# Substitutions in a minibinder against a Promicromonospora peptidase

The target was a peptidase from Promicromonospora, possibly a single domain of the full protein.

Target sequence: MAAPEFVVQAGKVLNPWMLRVAGHVPPWVALHHVGRRSGKEYTTPLVAFAARPGEHVVAVLPLPWGSGTDWARNTMSSGTVRVTRGGHEFEVRDVRLVPAHEAVGWLAPVPAKLMSAVGVEECLVGTLHRA

Starting 69-residue minibinder: NDQGPNSPKMLKYDIALAVQLARIMARQGNRTALRKIAGTLEDIIRDTDNEDVREAGRQALQIVRRLLQ

In silico complex, binder last:
């Protein structure tokens, strides 16, 4: 199956300015992940939400393209990932894959509605810690 | 200090995200998603007591409705 068109179009429409500022404009973050084979560090702009389903704050990272993307596979392989959000550095720990319907119940109303509207089925979730 | 998830600043960020998602969904022909995004923007416009958020919501909704044409 070919990659979903919105993955291709999103990559083509993100301008260099947005790629530079993602870590400063919530809910966008700059996700810093390490290649599984190369060991090289990559930075990927993506949307992340914060939630408090229990005693800990978690980061919710929607997977509109599924769990097979490079950043998702790298993040799951490491179990941790660094993110820049609002100009501050965080670490997301104990990363696990969850069904989106579980995460939707944790989110503020607007993020929850948007995630549901676009049909996200899975998310990565981990505890959020200031670096 | 960060503002809460329903603060005017965060709501404006959510509105901007809604427009970005709508453009992607439009390219995919996903009209169901577009209508749901429009509904979310309508809810924000109706429920907010902040005029800057309301105006941002109106501008975003105009864009999404144009994508639905």
């Amino acid at each position: 199956m070919a990659a979903p068109e919105f993955v291709v179009q999103a990559g083509k429409v993100l301008n260099p300015w947005m790629l530079r500022v993602a870590g400063h404009v919530p809910p966008w973050v700059a996700l810093h992940h390490v290649g599984r084979r190369s060991g090289k560090e990559y930075t990927t702009p993506l949307v992340a939400f914060a939630a408090r389903p229990g005693e800990h704050v978690v980061a919710v990272l929607p997977l509109p393209w599924g769990s097979g993307t490079d950043w998702a596979r790298n993040t799951m392989s490491s179990g941790t990932v660094r993110v820049t959000r609002g100009g501050h550095e965080f670490e997301v720990r104990d990363v696990r894959l969850v069904p989106a319907h579980e995460a939707v119940g944790w989110l503020a109303p607007v993020p929850a509605k948007l995630m549901s509207a676009v049909g996200v089925e899975e998310c990565l979730v981990g505890t959020l810690h200031r670096a | 200090n960060d503002q809460g998830p329903n603060s005017p600043k965060m709501l404006k960020y959510d509105i901007a995200l809604a427009v970005q998602l709508a453009r992607i969904m439009a390219r995919q022909g996903n009209r169901t998603a577009l209508r749901k995004i429009a509904g979310t923007l309508e809810d924000i416009i109706r429920d907010t007591d902040n005029e800057d958020v309301r105006e941002a919501g109106r501008q975003a909704l105009q864009i999404v409705r144009r994508l639905l044409q």

The target site was largely nonpolar. It included Val110, Pro111, Lys113, Leu114, Ala117 and Val118 in a helical segment, Trp28, Val47 and Phe49 on strands, and Val25, Pro26, Pro27 and Ala108 in loops. The binder met it with helices 1 and 2 and its N-terminal loop.

All structures and binding outcomes were computed, and none was measured. Each variant carried one binder substitution and was compared with the template, the best design up to that point.

## 1. Arginine in place of Lys9

Lys9, on binder helix 1, made no lasting contact with the target. Arginine here was predicted to be binding-neutral. It also stayed clear of the target, so exchanging one positive side chain for another probably mattered little. The starting design remained the template.

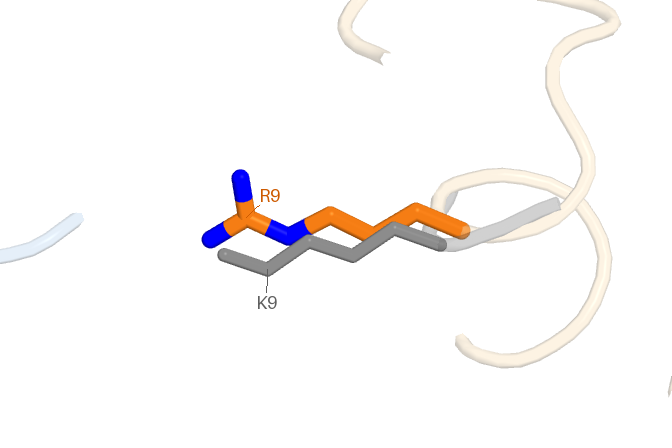
Arginine (orange) in place of binder Lys9 (gray), with no target residue, otherwise shown in blue, near enough to draw. Here and below, any dashes link polar atoms that lie close in one sampled model; the text counts only contacts that most of the models share.

## 2. Isoleucine in place of Met25

Met25, on helix 1, rested against target Val118. After the change to isoleucine, the binder was expected to bind more loosely. Ile25 only grazed Val118, and this thinner nonpolar contact may explain the loss. Methionine was kept.

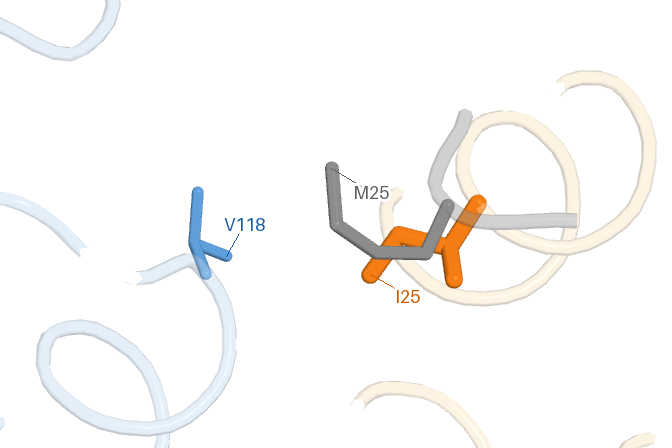
Isoleucine in place of binder Met25, beside target Val118.

## 3. Methionine in place of Ala18

Ala18, on helix 1, lay against target Leu114. With methionine introduced, predicted binding weakened sharply. The variant could not be placed reliably on the target, plausibly because the longer side chain did not fit where a methyl group had sat. Alanine stayed.

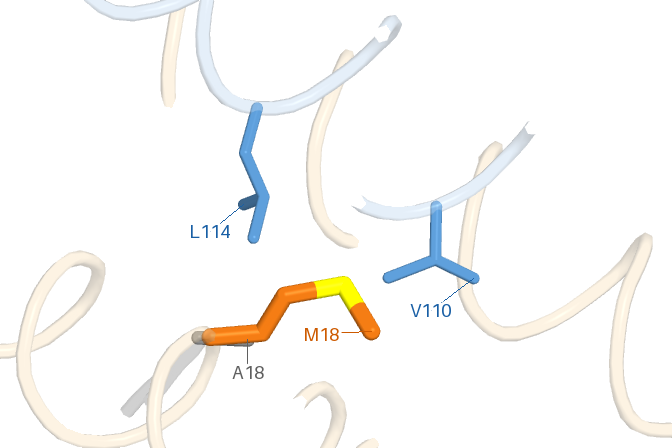
Methionine in place of binder Ala18, with target Val110 and Leu114.

## 4. Tyrosine in place of Leu17

Leu17, on helix 1, nestled among target Pro27, Val47, Phe49 and Leu114. Tyrosine was a predicted loss for binding. It retained only Val47 and Phe49, and the binder shifted: its Met10 left target Pro26, its Tyr13 reached target Phe6 and Pro27, and its Leu21 met target Leu114. The hydroxyl-bearing ring probably suited this nonpolar hollow less well, and leucine was retained.

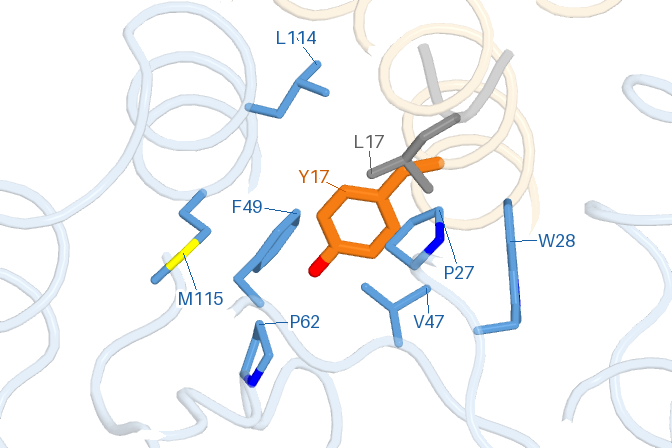
Tyrosine in place of binder Leu17, among target residues including Pro27, Val47, Phe49 and Leu114.

## 5. Isoleucine in place of Thr40

Thr40, on helix 2, touched target Lys113 and Leu114. With isoleucine, the binder was expected to bind as before. Ile40 kept both partners, and binder Leu21 gained target Leu114. However, binder Gln20 lost its hydrogen bond to target Trp28, and binder Asp43 its salt bridge to target Lys113. Added packing may have offset the polar losses. The template was unchanged.

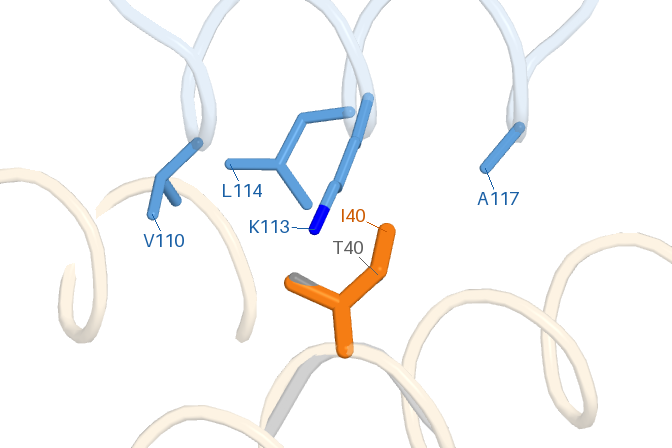
Isoleucine in place of binder Thr40 near target Lys113 and Leu114, with the old binder laid onto the new pose.

## 6. Glutamate in place of Ala18

This variant replaced the helix 1 methyl group facing target Leu114 with glutamate. Modelled binding became much weaker, and no dependable binding arrangement emerged. Glutamate probably brought both excess bulk and a poorly solvated charge to a nonpolar surface. It was discarded.

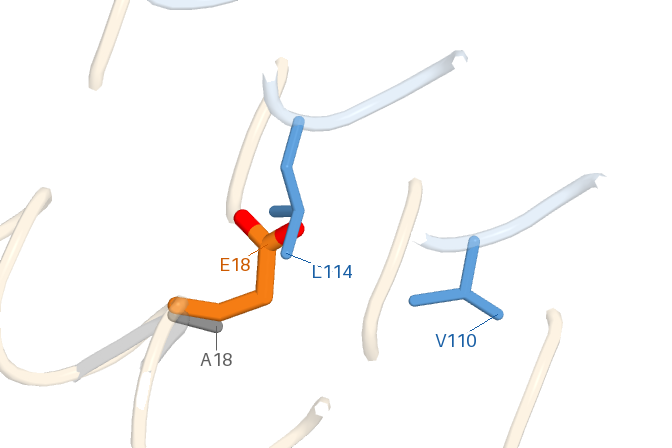
Glutamate in place of binder Ala18 near target Val110 and Leu114, laid onto the template's pose.

## 7. Valine in place of Lys36

Lys36, on helix 2, leaned on target Ala117. Valine was a computed loss for binding. It still touched Ala117, and binder Leu21 gained target Leu114, so the contacts did not explain the result. Valine's low helix propensity may have contributed. Lysine was kept.

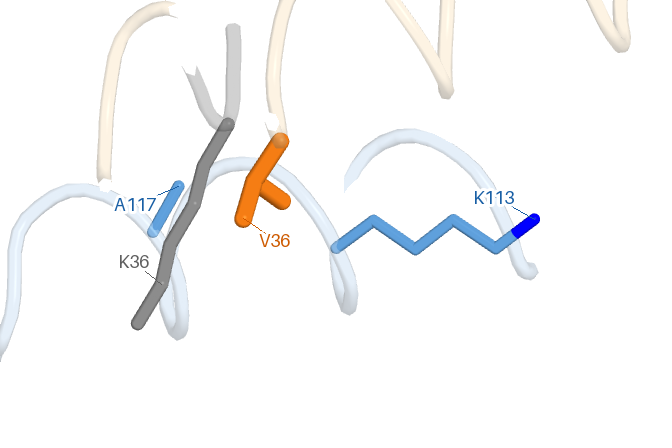
Valine in place of binder Lys36, with target Lys113 and Ala117.

## 8. Tyrosine in place of Ala33

Ala33, on helix 2, just brushed target Ala117. After the change to tyrosine, the binder was predicted to bind far more loosely. Its position on the target became uncertain, suggesting that the ring had no room beside the target helix. The substitution was dropped.

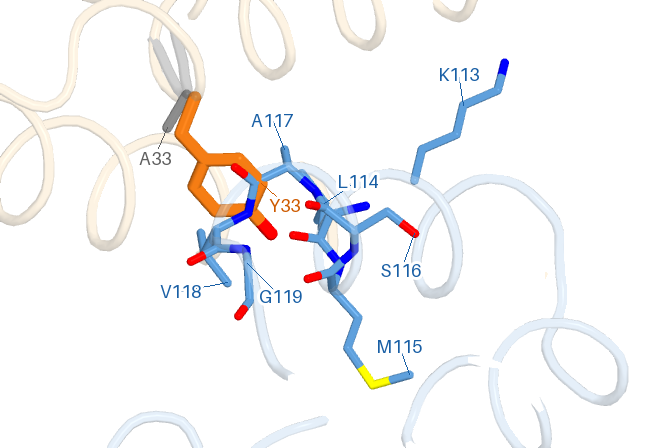
Tyrosine in place of binder Ala33 beside target residues Lys113 to Gly119, laid onto the template's pose.

## 9. Tyrosine in place of Gln3

Gln3, in the N-terminal loop, had no persistent partner on the target. With tyrosine introduced, predicted binding improved. Tyr3 had no persistent partner in this model either, so the contacts left the gain unexplained. The variant became the template.

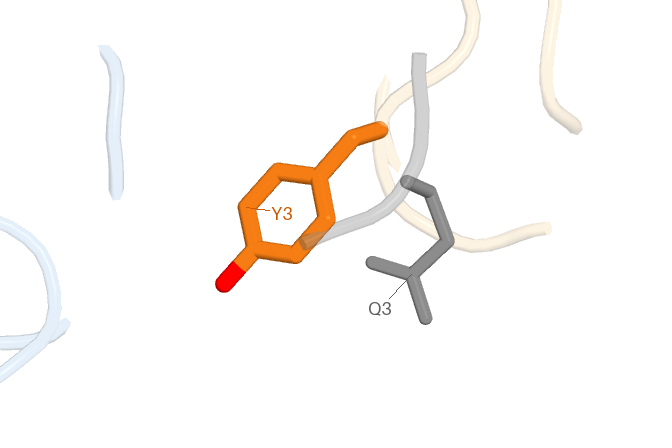
Tyrosine in place of binder Gln3, with no target residue near enough to draw.

## 10. Leucine in place of Asp14

Asp14, on helix 1, sat against target Val110 and Pro111. Leucine was a predicted gain for binding. It preserved both contacts and also reached target Pro27. A carboxylate is costly to bury among nonpolar groups, and leucine probably removed that cost while filling the space well. This variant, carrying Tyr3 and Leu14, became the template.

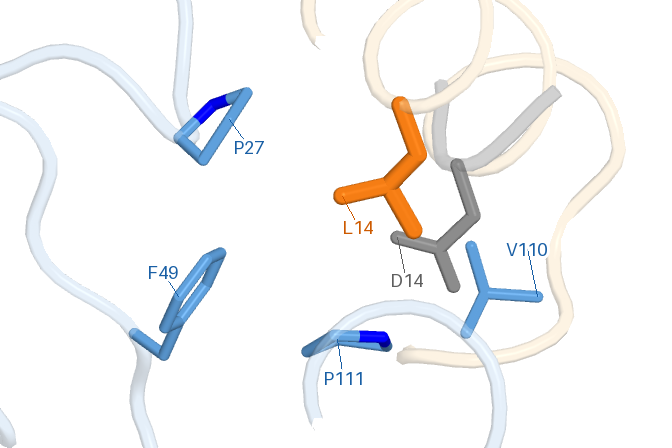
Leucine in place of binder Asp14, with target Pro27, Phe49, Val110 and Pro111.

## 11. Isoleucine in place of Gln20

In the template, Gln20 on helix 1 both lay against target Trp28 and hydrogen-bonded to it. With isoleucine, the binder was expected to bind much more loosely. Ile20 could form no side-chain hydrogen bond and scarcely reached Trp28, and binder Leu17 also lost contact with that residue. Glutamine had probably helped seat the helix there, and it was retained.

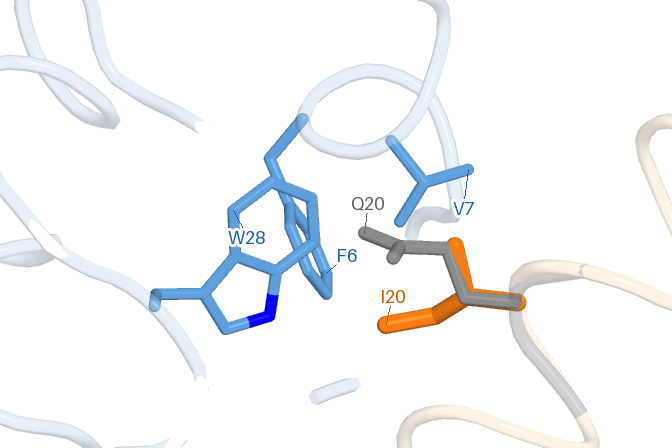
Isoleucine in place of binder Gln20 near target Phe6, Val7 and Trp28, with the old binder laid onto the new pose.

## 12. Isoleucine in place of Ala18

Isoleucine was placed at the helix 1 position where alanine met target Leu114. Computed binding weakened greatly, with no trustworthy model of the complex. Flexible, charged and branched replacements had now fared alike, pointing to size as the likely constraint. Ala18 remained.

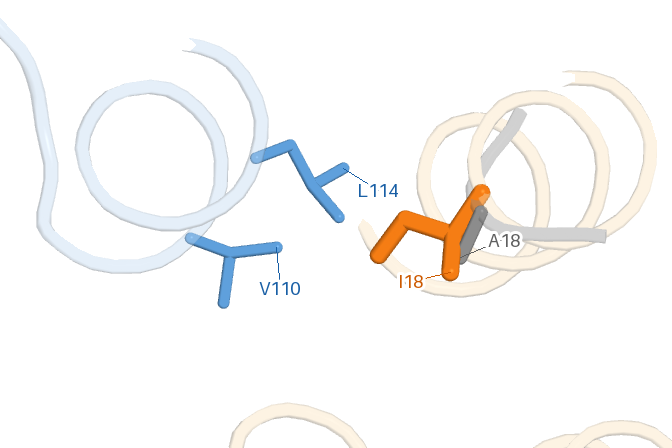
Isoleucine in place of binder Ala18 near target Val110 and Leu114, laid onto the template's pose.

## 13. Valine in place of Met25

Valine replaced the helix 1 methionine that touched target Val118. The substitution was predicted to be binding-neutral. Valine maintained that contact, and binder Arg23 gained a hydrogen bond to the backbone of target Gly11. Holding Val118 may have mattered more than side-chain length, although the less favorable isoleucine had been tried on an earlier template. Methionine was kept.

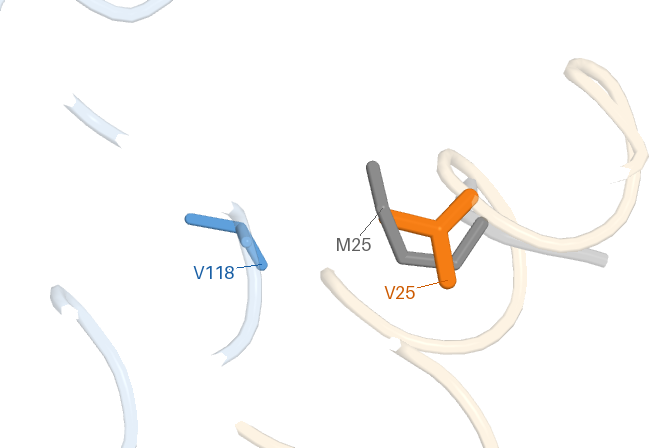
Valine in place of binder Met25, beside target Val118.

## 14. Leucine in place of Ile15

Ile15, on helix 1, had no stable contact with the target. After the change to leucine, the binder was predicted to bind far more weakly. No reliable complex was obtained, and the contacts offered no explanation. The altered branching may have disturbed the binder's own packing. Isoleucine stayed.

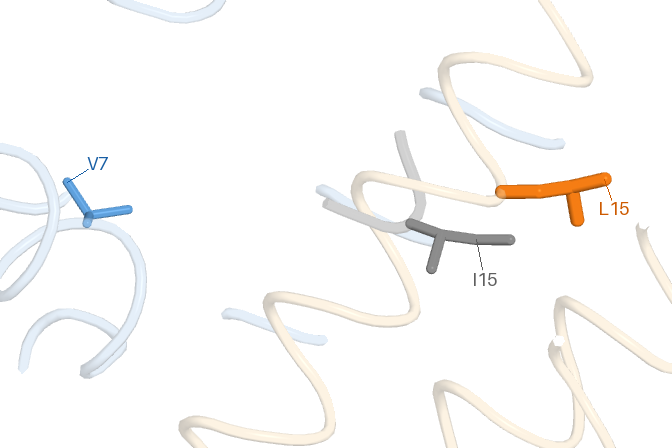
Leucine in place of binder Ile15, with target Val7.

## 15. Histidine in place of Arg23

Arg23, on helix 1, did not consistently engage the target in the template. With histidine introduced, modelled binding stayed about the same. His23 likewise found no regular partner, suggesting that the position contributed little. The template was unchanged.

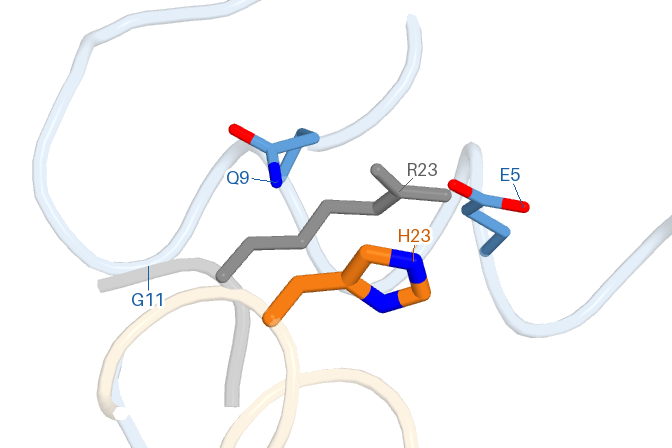
Histidine in place of binder Arg23, with target Glu5, Gln9 and Gly11.

## 16. Arginine in place of Tyr13

Tyr13, on helix 1, rested on target Val25. Arginine was computed to be binding-neutral. It touched target Val25 and Pro26 and hydrogen-bonded to the Pro26 backbone. Meanwhile, binder Leu14 and Leu17 lost target Pro27, and binder Ile24 lost target Val13. These changes probably cancelled out, and tyrosine was retained.

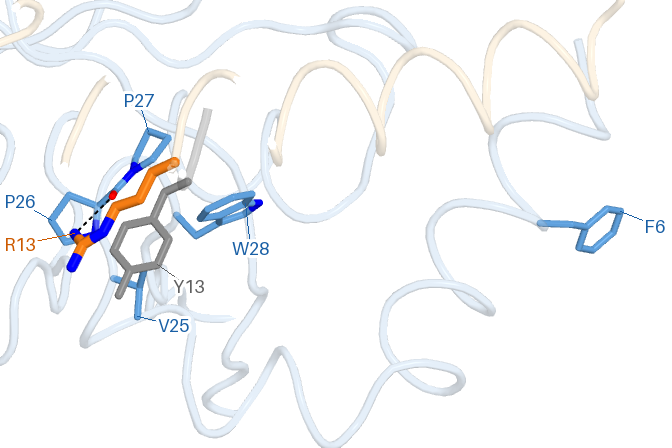
Arginine in place of binder Tyr13, with target Phe6 and residues Val25 to Trp28.

## 17. Glutamate in place of Pro5

Pro5, in the N-terminal loop, touched target Ala108. With glutamate, the binder was expected to bind as before. Glu5 kept the contact, which apparently did not require the proline ring. The substitution was not carried forward.

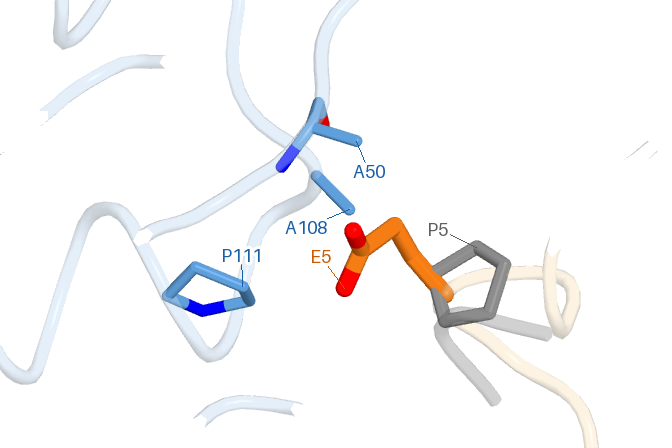
Glutamate in place of binder Pro5, with target Ala50, Ala108 and Pro111.

## 18. Isoleucine in place of Leu14

Leu14, on helix 1, fitted against target Pro27, Val110 and Pro111. With isoleucine introduced, predicted binding weakened sharply. Ile14 kept Pro27 and Val110 but exchanged Pro111 for target Phe49. Binder Leu17 lost target Leu114, while binder Tyr13 gained target Pro26. Because the isomers are similarly hydrophobic, branching next to the backbone probably spoiled the fit. Leucine was kept.

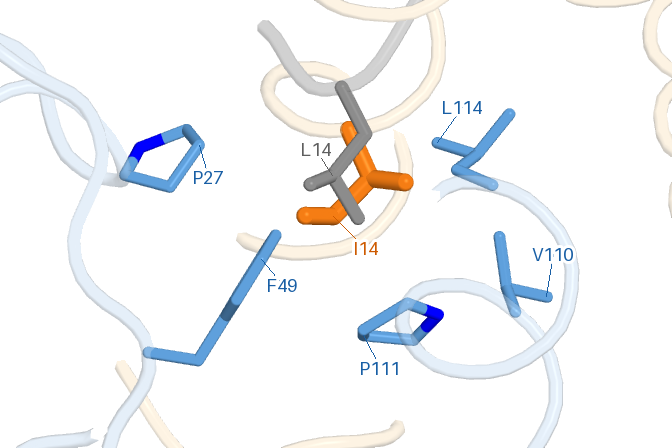
Isoleucine in place of binder Leu14, with target Pro27, Phe49, Val110, Pro111 and Leu114.

## The final design

The best design was variant 10, with tyrosine in place of Gln3 and leucine in place of Asp14. It was predicted to bind far better than the starting design, through a confidently modelled interface.

Final sequence: NDYGPNSPKMLKYLIALAVQLARIMARQGNRTALRKIAGTLEDIIRDTDNEDVREAGRQALQIVRRLLQ

In this model, binder Tyr3 lay against target Pro26, a contact not seen consistently when the tyrosine was first introduced.

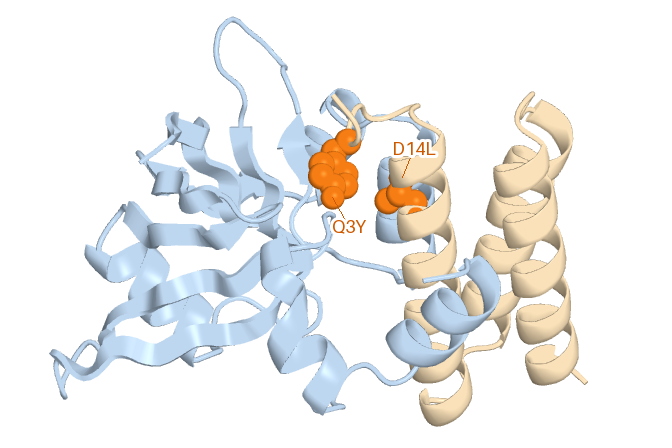
The final complex, with the target pale blue, the binder pale orange and the substituted Tyr3 and Leu14 side chains as orange spheres.

## What the predictions favored

The predictions favored a closely fitted nonpolar face on binder helix 1. Leucine suited position 14, against target Pro27, Val110 and Pro111, and position 17, against target Pro27, Trp28, Val47, Phe49 and Leu114. Position 18 called for a side chain as small as alanine opposite target Leu114. Binder Leu21 and Met25 covered target Val118, with valine tolerated at position 25. Glutamine was favored at position 20, where it hydrogen-bonded to target Trp28.

On helix 2, the models preferred a small Ala33 and a long Lys36 beside target Ala117, and accepted threonine or isoleucine at position 40. Binder Asp43 paired with target Lys113 and binder Ile44 touched target Val110, although neither was varied. Tyrosine was favored at position 3, while positions 5, 9, 13 and 23 each tolerated the one alternative tried.

The predictions argued most strongly against added bulk at binder positions 18 and 33, isoleucine at 14 or 20, and leucine at 15. They also disfavored aspartate at 14, tyrosine at 17, isoleucine at 25 and valine at 36. Even on this nonpolar site, greater hydrophobicity appeared useful only where the side chain's shape fitted.